The target is dephospho-CoA kinase.

Target sequence: MKIIALVGMTGSGKSVAADFLVKKGFQFIRFGQITLDIVKERGLEPTEENERPIREDLRKKHGMAAYAILNIPKIDKMLQKGGVVIDGLYSWEEYLELKKKYGNSFVCLALYSSPETRYKRLTSRKYEPDKDGKMRNRPSSNDQAQNRDYSEIEKLNKAGPIAMADFTIINEESLEDLYKNIDELMKKIT

Starting binder sequence: MKVIYRVLKEGSTMTEEDKKKVKQFLEKAYITDDPMARMFYLDQAESLIDAAGLEPDDYEIIEQ

In silico complex, binder last:
């Protein structure tokens, strides 16, 4: 039974890879869902104002690995049925917790695309060239994508799990190539 | 820094419930100062959009 944690920068193809693995029979878990579940249990509206105290309390009780720790019982139950793909592993502390618990059953899979490719994907899919010309201001969109990348690296320490991934899939080509590369990797893991 | 949002166009194949969820996640990502929460909200919105099979023409871009 394998646990695959998907990591990567925005625009690298993580959600597409997760969907493909689910179609292949993997079960899906997103670590941050715990906060939304607690909000629902308390009968609260799912707003940032109601969610923030919950996140802060969980981190106070469990530290930066809180979501990994709290999801372990659910992962253990899911593993009785089959493989699990994880989204929402963001921190170095979460990586360490899962690696300690699951050892060789835990596979960290990075999706890599160059910043140039990712920014092209993020901006080219947003064009409506026949509307009013606002869509032609590409340099502003690239600056926003870069600032987001820097913030995620600096504030989340997002580079740690990516740098320590067990496997990296280069996603610079077509969607078909991504699916093929995932299929080839799965032969090595399973 | 200005943030670019994707806004669903009228007539998309996404359900009204999912459109509401995407809008809520994008708004929360905009207002939060918690980087992990922002990533979670954006990943949620992207997952719903990807699951609906939406193409770039199914939504429009706004700048704020």
């Amino acid at each position: 039974m394998k646990i695959i944690a998907l990591v990567g920068m925005t625009g690298s193809g993580k959600s597409v890879a997760a969907d493909f693995l689910v179609k292949k029979g993997f079960q899906f878990i997103r670590f941050g869902q715990i906060t939304l579940d607690i909000v629902k249990e308390r009968g609260l509206e799912p707003t940032e104002e109601n969610e923030r105290p919950i996140r802060e309390d969980l981190r106070k009780k469990h530290g930066m690995a809180a979501y990994a720790i709290l999801n372990i019982p659910k992962i253990d139950k899911m593993l009785q049925k089959g493989g699990v793909v994880i989204d929402g592993l963001y921190s170095w502390e979460e990586y360490l917790e899962l690696k300690k618990k699951y050892g060789n059953s835990f596979v960290c899979l990075a999706l890599y695309s160059s910043p140039e490719t990712r920014y092209k994907r993020l901006t080219s899919r947003k064009y409506e060239p026949d509307k009013d010309g606002k869509m032609r201001n590409r340099p502003s969109s690239n600056d926003q994508a870069q600032n987001r990348d820097y913030s995620e690296i600096e504030k989340l320490n997002k580079a740690g799990p990516i740098a320590m991934a067990d496997f990296t899939i280069i996603n610079e080509e077509s969607l078909e190539d991504l699916y093929k590369n995932i299929d080839e990797l799965m032969k090595k893991i399973t | 820094m200005k943030v670019i949002y994707r806004v669903l166009k009228e007539g998309s194949t996404m359900t009204e419930e999912d459109k509401k969820k995407v809008k809520q996640f994008l708004e929360k990502a905009y207002i939060t100062d918690d980087p992990m929460a922002r990533m979670f909200y954006l990943d949620q919105a992207e997952s719903l959009i990807d699951a609906a099979g939406l193409e770039p023409d199914d939504y429009e871009i706004i700048e704020q």

All structures are modeled, and the effects on binding are predictions that have not been tested by experiment.

## Mutant 1: position 40

Phe40→Tyr, in the binder's second helix, is predicted to be tolerated. Both rings rest against target Arg30 and Gly32, but as the binder shifts, tyrosine exchanges contact with target Leu36 for Tyr90. The added hydroxyl brings no evident benefit, and the starting design remains the incumbent.

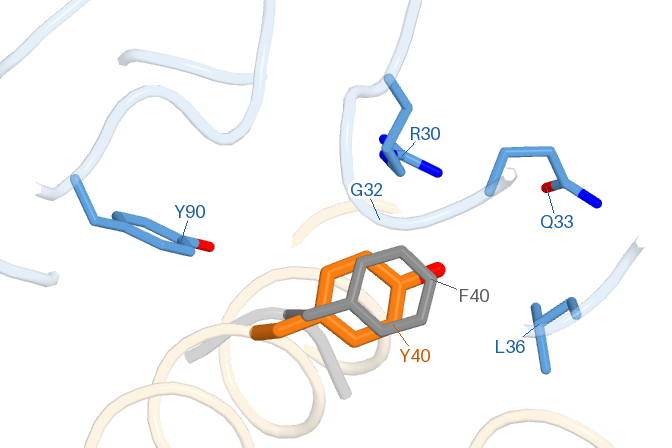
Phe40→Tyr beside target Arg30, Gly32, Leu36 and Tyr90, with the old side chain gray, the new one orange and target residues blue. Here and below, any dashes link polar atoms that lie close in one sampled model; a bond that most other predictions lack is treated as absent in the text.

## Mutant 2: position 47

Ser47→Asp leaves predicted affinity essentially unchanged. In the second helix, serine's hydrogen bond to target Arg30 becomes a salt bridge, and the repositioned binder reaches target Ser15 through the aspartate. The new carboxylate also lies near target Asp87, so repulsion may cancel the gain. Serine stays.

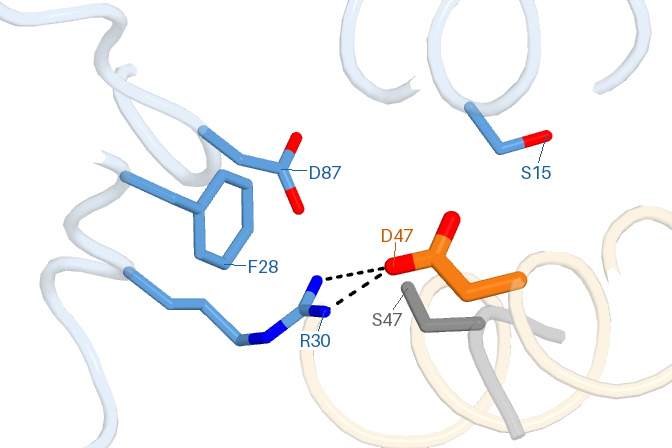
Ser47→Asp with target Ser15, Arg30 and Asp87.

## Mutant 3: positions 41, 44, 51 and 57

Tyr41→Trp/Gln44→Asn/Ala51→Pro/Asp57→Ser has a neutral predicted effect. In the second helix, Trp41 gives up tyrosine's hydrogen bonds to target Glu48, Glu51 and Arg55 and lies against target Leu36, while Asn44 preserves the hydrogen bond to target Arg30. Binder residue 51 only grazes target Asp19, and loop residue 57 stays clear of the interface. The binder moves, and individual effects cannot be separated. None of the mutations is kept.

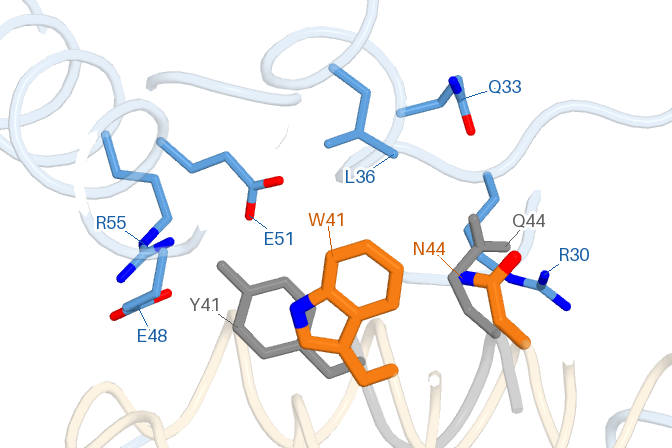
Tyr41→Trp and Gln44→Asn with target Arg30, Leu36, Glu48, Glu51 and Arg55.

## Mutant 4: position 44

Gln44→Leu is predicted to be tolerated. Leucine still lies along target Arg30 but cannot hydrogen-bond to it, and the binder settles differently, gaining some contacts and losing others. Glutamine's hydrogen bond therefore appears dispensable. The incumbent stands.

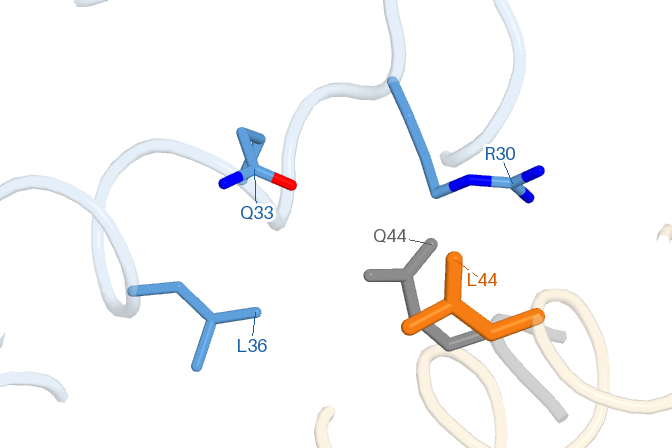
Gln44→Leu with target Arg30, Gln33 and Leu36.

## Mutant 5: positions 34, 39, 41 and 47

Asp34→Tyr/Met39→Ala/Tyr41→Trp/Ser47→Arg is predicted to weaken binding severely. The mutant cannot be placed reliably on the target, so only the former contacts offer clues. Binder Asp34, in the loop before the second helix, forms salt bridges with target Arg55 and Arg59 that tyrosine cannot reproduce. Arg47 would put a positive charge where serine meets target Arg30. Ala39 removes a side chain lying against target Tyr90, Glu152 and Leu156, and Trp41 has already appeared in a tolerated combination. The charge changes are plausible causes, but neither is isolated, and the set is discarded.

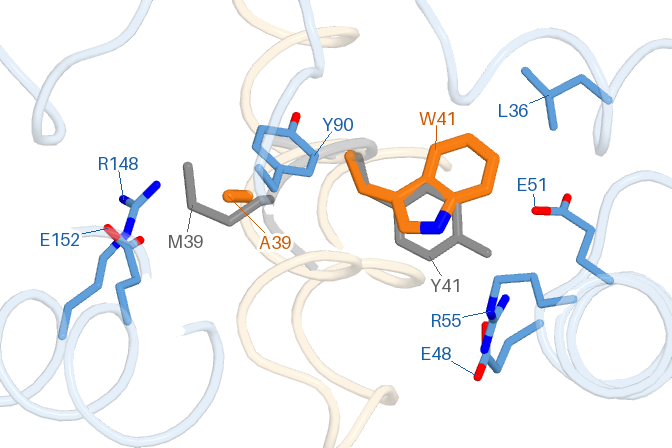
Met39→Ala and Tyr41→Trp, superimposed on the incumbent's pose, with target Glu48, Glu51, Arg55, Tyr90 and Glu152.

## Mutant 6: position 9

With Lys9→Arg, predicted affinity increases greatly. The lysine, in a binder loop, forms a salt bridge with target Glu128, whereas the arginine has no persistent partner on the target. The binder repositions, bringing its Tyr30 against target Ser124, its Arg38 against Arg148 and its Met39 against Lys158, while its Ser47 loses the hydrogen bond to target Arg30. Local contacts do not explain the gain, which may reflect the new placement. This mutant becomes the incumbent.

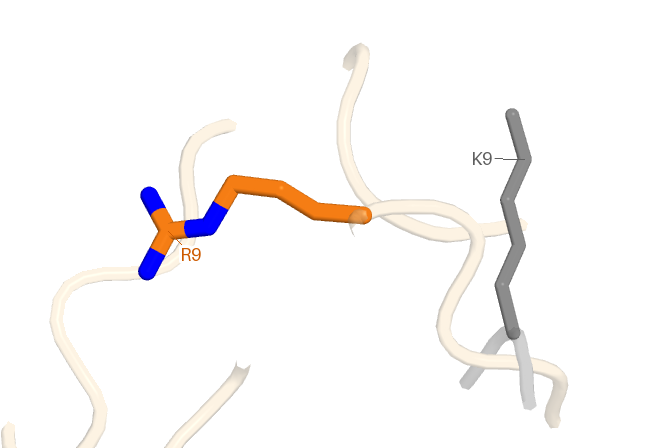
Lys9→Arg, with the previous binder superimposed on the new pose and no target residue near enough to show.

## Mutant 7: position 64

Gln64→Glu makes no appreciable difference to predicted binding. This C-terminal residue of the binder's second strand goes from brushing target Tyr127 to resting against it, but the new charge finds no salt-bridge partner. The mutation is not retained.

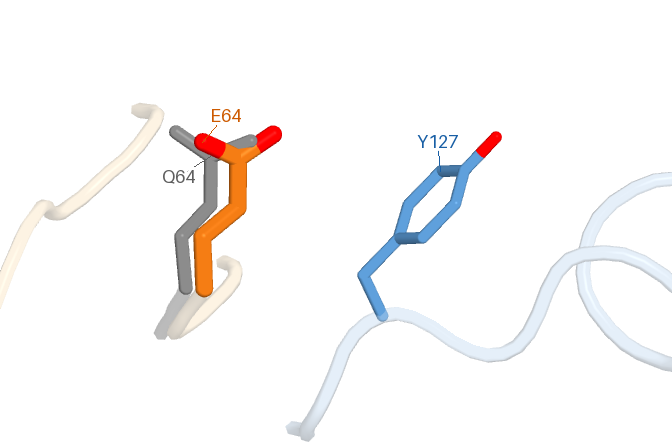
Gln64→Glu beside target Tyr127.

## Mutant 8: positions 5, 38, 39 and 64

Tyr5→Phe/Arg38→Glu/Met39→Ala/Gln64→Glu is predicted to be advantageous. In the second helix, residue 38 contacts target Arg148 before and after, so replacing a positive charge with a negative one may improve the electrostatics, although no salt bridge appears. Ala39 keeps the contact and backbone hydrogen bond with target Tyr90 but relinquishes target Glu152, Leu156 and Lys158, suggesting that methionine's reach is unnecessary here. Phe5, in the first strand, and Glu64 make no lasting contact with the target. No single mutation can be credited, and all four pass into the new incumbent.

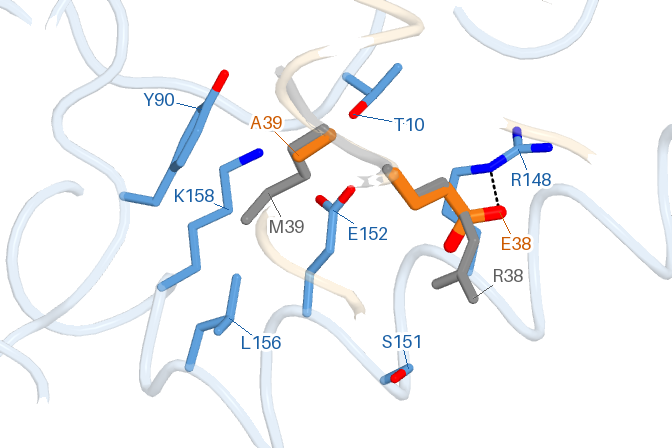
Arg38→Glu and Met39→Ala with target Tyr90, Arg148, Glu152, Leu156 and Lys158.

## Mutant 9: position 36

The predicted effect of Met36→Ser is negligible. Near the start of the second helix, methionine lies against target Tyr67, Tyr90 and Leu156. Serine retains only Leu156 of these but adds a hydrogen bond to target Arg59, which may offset the lost nonpolar contact. Methionine is kept.

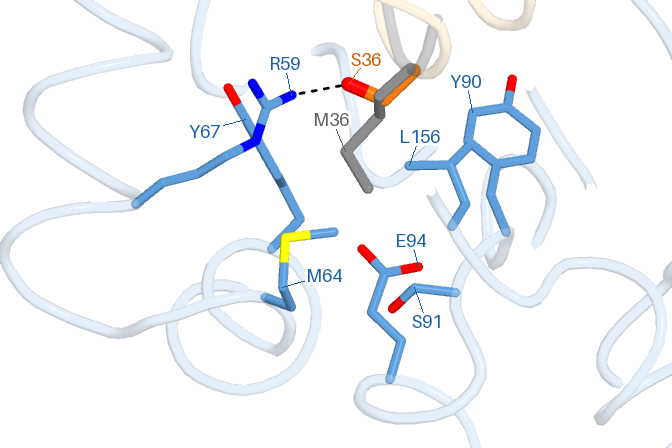
Met36→Ser with target Arg59, Tyr67, Tyr90 and Leu156.

## Mutant 10: position 61

Ile61→Gln is predicted to be highly damaging. Isoleucine, in the binder's second strand, nestles against target Leu122 and Ser124 and pairs its backbone with target Arg125. Glutamine holds none of these contacts. The binder also shifts, its Tyr59 and Leu42 parting from target Leu122 and its Ile62 from target Tyr127. A branched, nonpolar side chain suits a strand and probably holds this one against the target loop. The incumbent is unchanged.

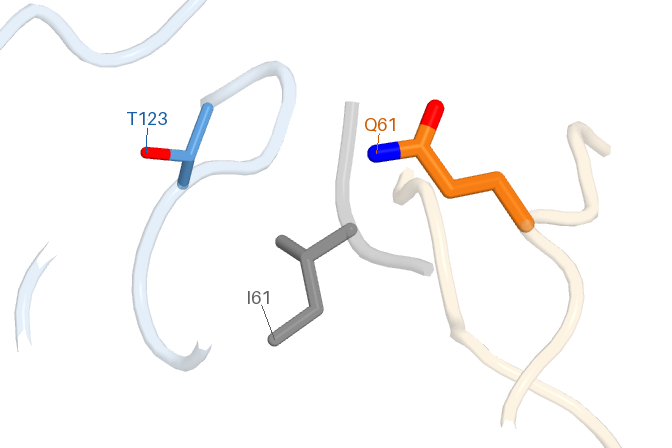
Ile61→Gln near target Thr123, with the previous binder superimposed on the new pose.

## Mutant 11: position 30

Tyr30→Phe, in the binder's first helix, is predicted to be tolerated. Tyrosine only skims target Leu122 and Ser124, while phenylalanine sits more firmly against Ser124. The hydroxyl seems to matter little at this marginal contact, and the mutation is not adopted.

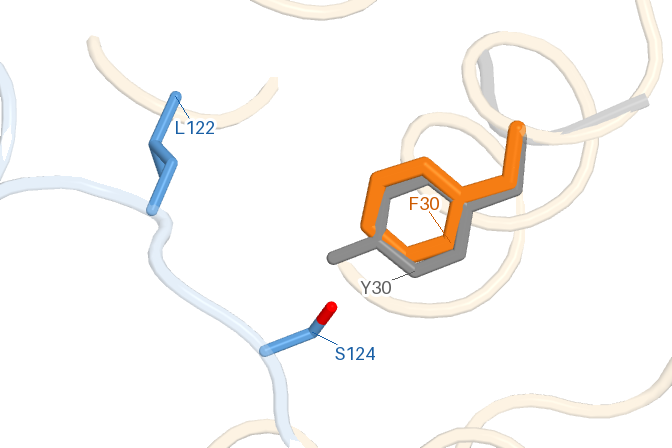
Tyr30→Phe with target Leu122 and Ser124.

## Mutant 12: position 43

Predicted affinity decreases sharply with Asp43→Tyr. Aspartate, in the middle of the second helix, forms a salt bridge with target Lys14 and a hydrogen bond with target Tyr90, despite the nearby negative charge of target Asp87. Tyrosine contacts target Lys14, Ser15, Arg30 and Asp87, hydrogen-bonding to Asp87 and the Ser15 backbone, but forfeits aspartate's bonds. Binder Phe40 and Tyr59 also lose hydrogen bonds, to target Tyr90 and Leu122 respectively. A compact anion apparently suits this site better than a bulky ring with more neighbors. Aspartate stays.

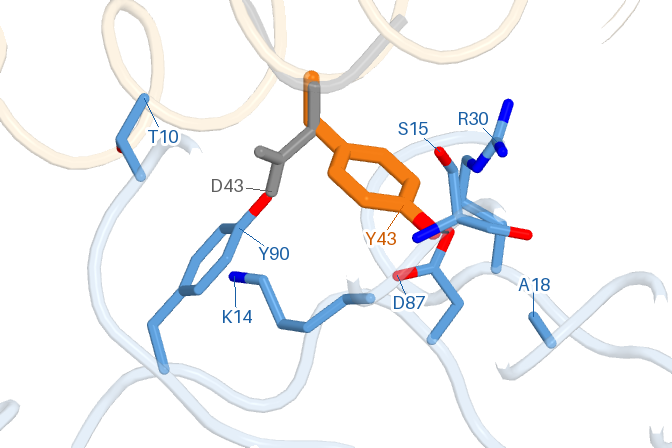
Asp43→Tyr with target Lys14, Ser15, Arg30, Asp87 and Tyr90.

## Mutant 13: position 25

Phe25→Tyr is predicted neither to strengthen nor to weaken binding. From the first helix, either ring makes only glancing contact with target Leu36, and the hydroxyl finds no partner on the target. The incumbent keeps phenylalanine.

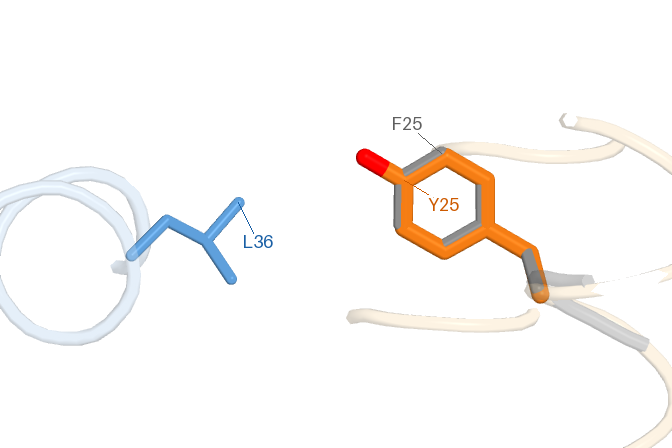
Phe25→Tyr beside target Leu36.

## Mutant 14: position 41

Tyr41→Phe leaves predicted affinity about level. Removing the hydroxyl eliminates the hydrogen bonds to target Glu48, Glu51 and Arg55, while the ring remains against Glu51. As with the tolerated tryptophan in mutant 3, these bonds seem to add little, perhaps because water can satisfy the charged groups equally well. Tyrosine is retained.

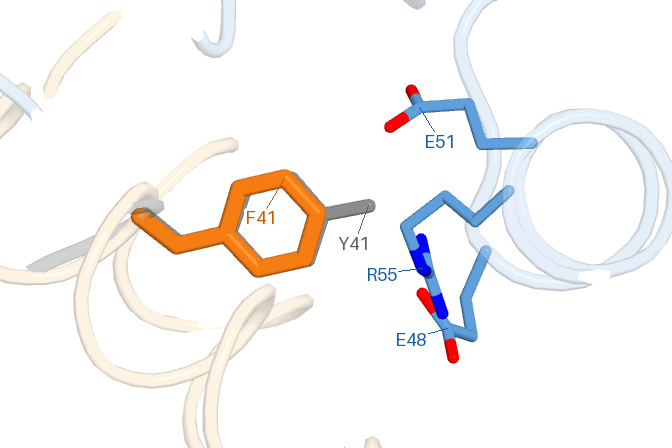
Tyr41→Phe with target Glu48, Glu51 and Arg55.

## Mutant 15: position 46

Glu46→Gln, in the second helix, is predicted to be tolerated. The salt bridge to target Arg121 disappears and glutamine rests against target Leu122 instead, while binder Tyr59 loses its hydrogen bond to the Leu122 backbone. Neither bond appears essential, and the incumbent remains.

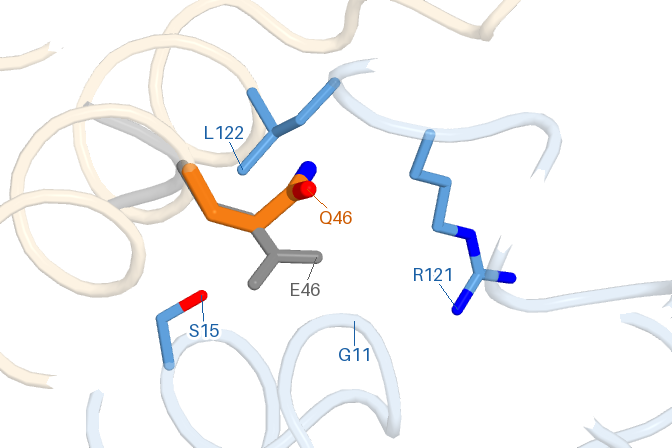
Glu46→Gln with target Ser15, Arg121 and Leu122.

## Mutant 16: positions 35, 40, 44 and 46

For Pro35→Ser/Phe40→Tyr/Gln44→Trp/Glu46→Thr, all in the second helix, the predicted effect is strongly negative. Ser35 trades proline's contacts with target Lys155 and Leu156 for a hydrogen bond to target Ser151. Tyr40 leaves target Arg30, Gly32 and Leu36, touching only Tyr90, to which it loses the backbone hydrogen bond. Trp44 spreads over target Arg30, Gln33 and Leu36, and Thr46 lacks the salt bridge to target Arg121. Since Phe40→Tyr alone is tolerated in the starting design, the large tryptophan may be crowding it out as the binder shifts, but the cause is not isolated. The set is dropped.

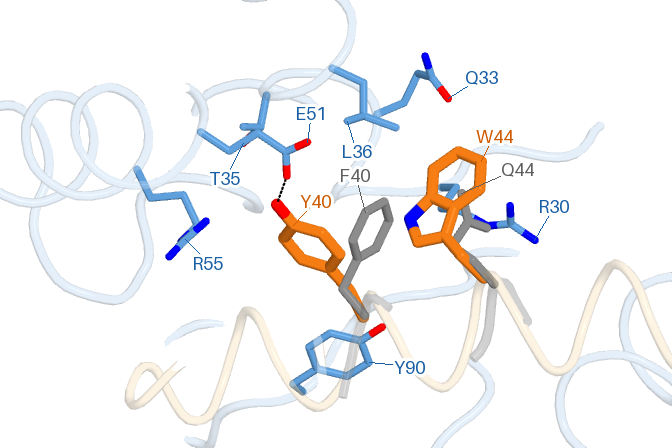
Phe40→Tyr and Gln44→Trp with target Arg30, Gln33, Leu36 and Tyr90.

## Mutant 17: position 44

Gln44→Glu is predicted to strengthen binding. Glutamate keeps glutamine's size and its contact with target Arg30 but turns the hydrogen bond into a salt bridge. Binder Phe40 also gains contact with target Gln33, and binder Pro56 with target Arg121. Because uncharged leucine brings no gain here, charge pairing is the likely advantage, and unlike Asp47 in mutant 2, this carboxylate shows no close approach to target Asp87. The mutant becomes the incumbent.

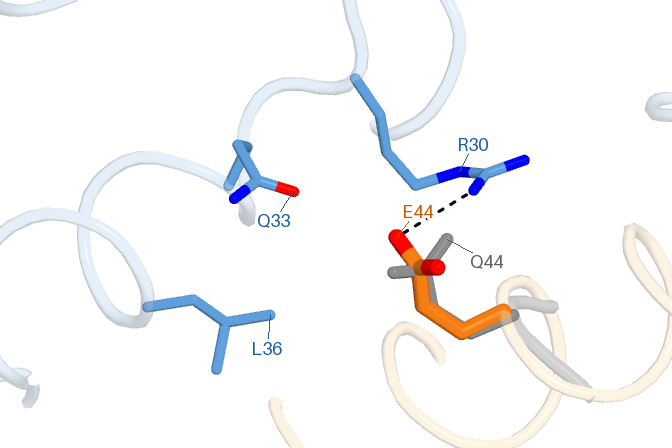
Gln44→Glu with target Arg30, Gln33 and Leu36.

## What the predictions favor

The best design carries Tyr5→Phe/Lys9→Arg/Arg38→Glu/Met39→Ala/Gln44→Glu/Gln64→Glu. Its interface is modeled with confidence, and its predicted binding is far stronger than that of the starting design.

Final binder sequence: MKVIFRVLREGSTMTEEDKKKVKQFLEKAYITDDPMAEAFYLDEAESLIDAAGLEPDDYEIIEE

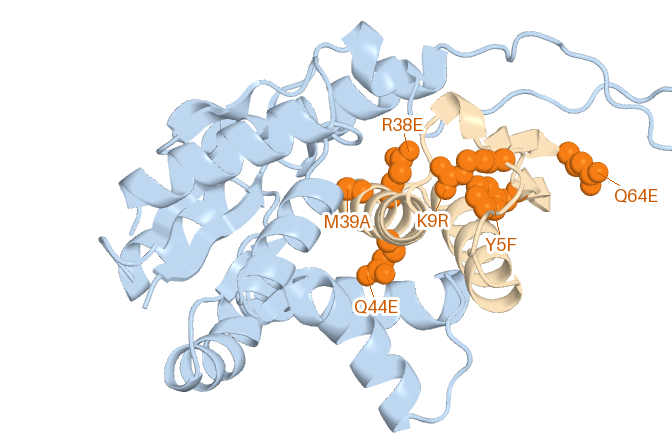
The final complex, with the target pale blue, the binder pale orange and side chains that differ from the start as orange spheres.

The predictions favor a second helix that presents acidic side chains to the target's basic residues, above all binder Asp43 to target Lys14 and binder Glu44 to target Arg30. Binder Glu38 beside target Arg148 and the salt bridges from binder Asp34 to target Arg55 and Arg59 fit this pattern, though neither position is tested alone. The binder's second strand needs to lie along the target loop from Leu122 to Tyr127, where branched, nonpolar isoleucine at binder position 61 is strongly preferred to glutamine. Arginine is favored at binder position 9, for reasons its contacts do not reveal.

Aromatic rings at binder positions 40 and 41 cover the target surface near Arg30 and Glu51 respectively, with or without a hydroxyl. Alanine can suffice at position 39, and positions 25, 30, 36, 46 and 64 accept the single substitutions tried. The predictions argue against a bulky neutral residue at binder position 43 or a polar one at 61, and show no gain from an acid at 47, close to target Asp87. More tentatively, they disfavor combinations that remove the charge at 34 while putting arginine at 47, or that crowd large rings into both 40 and 44.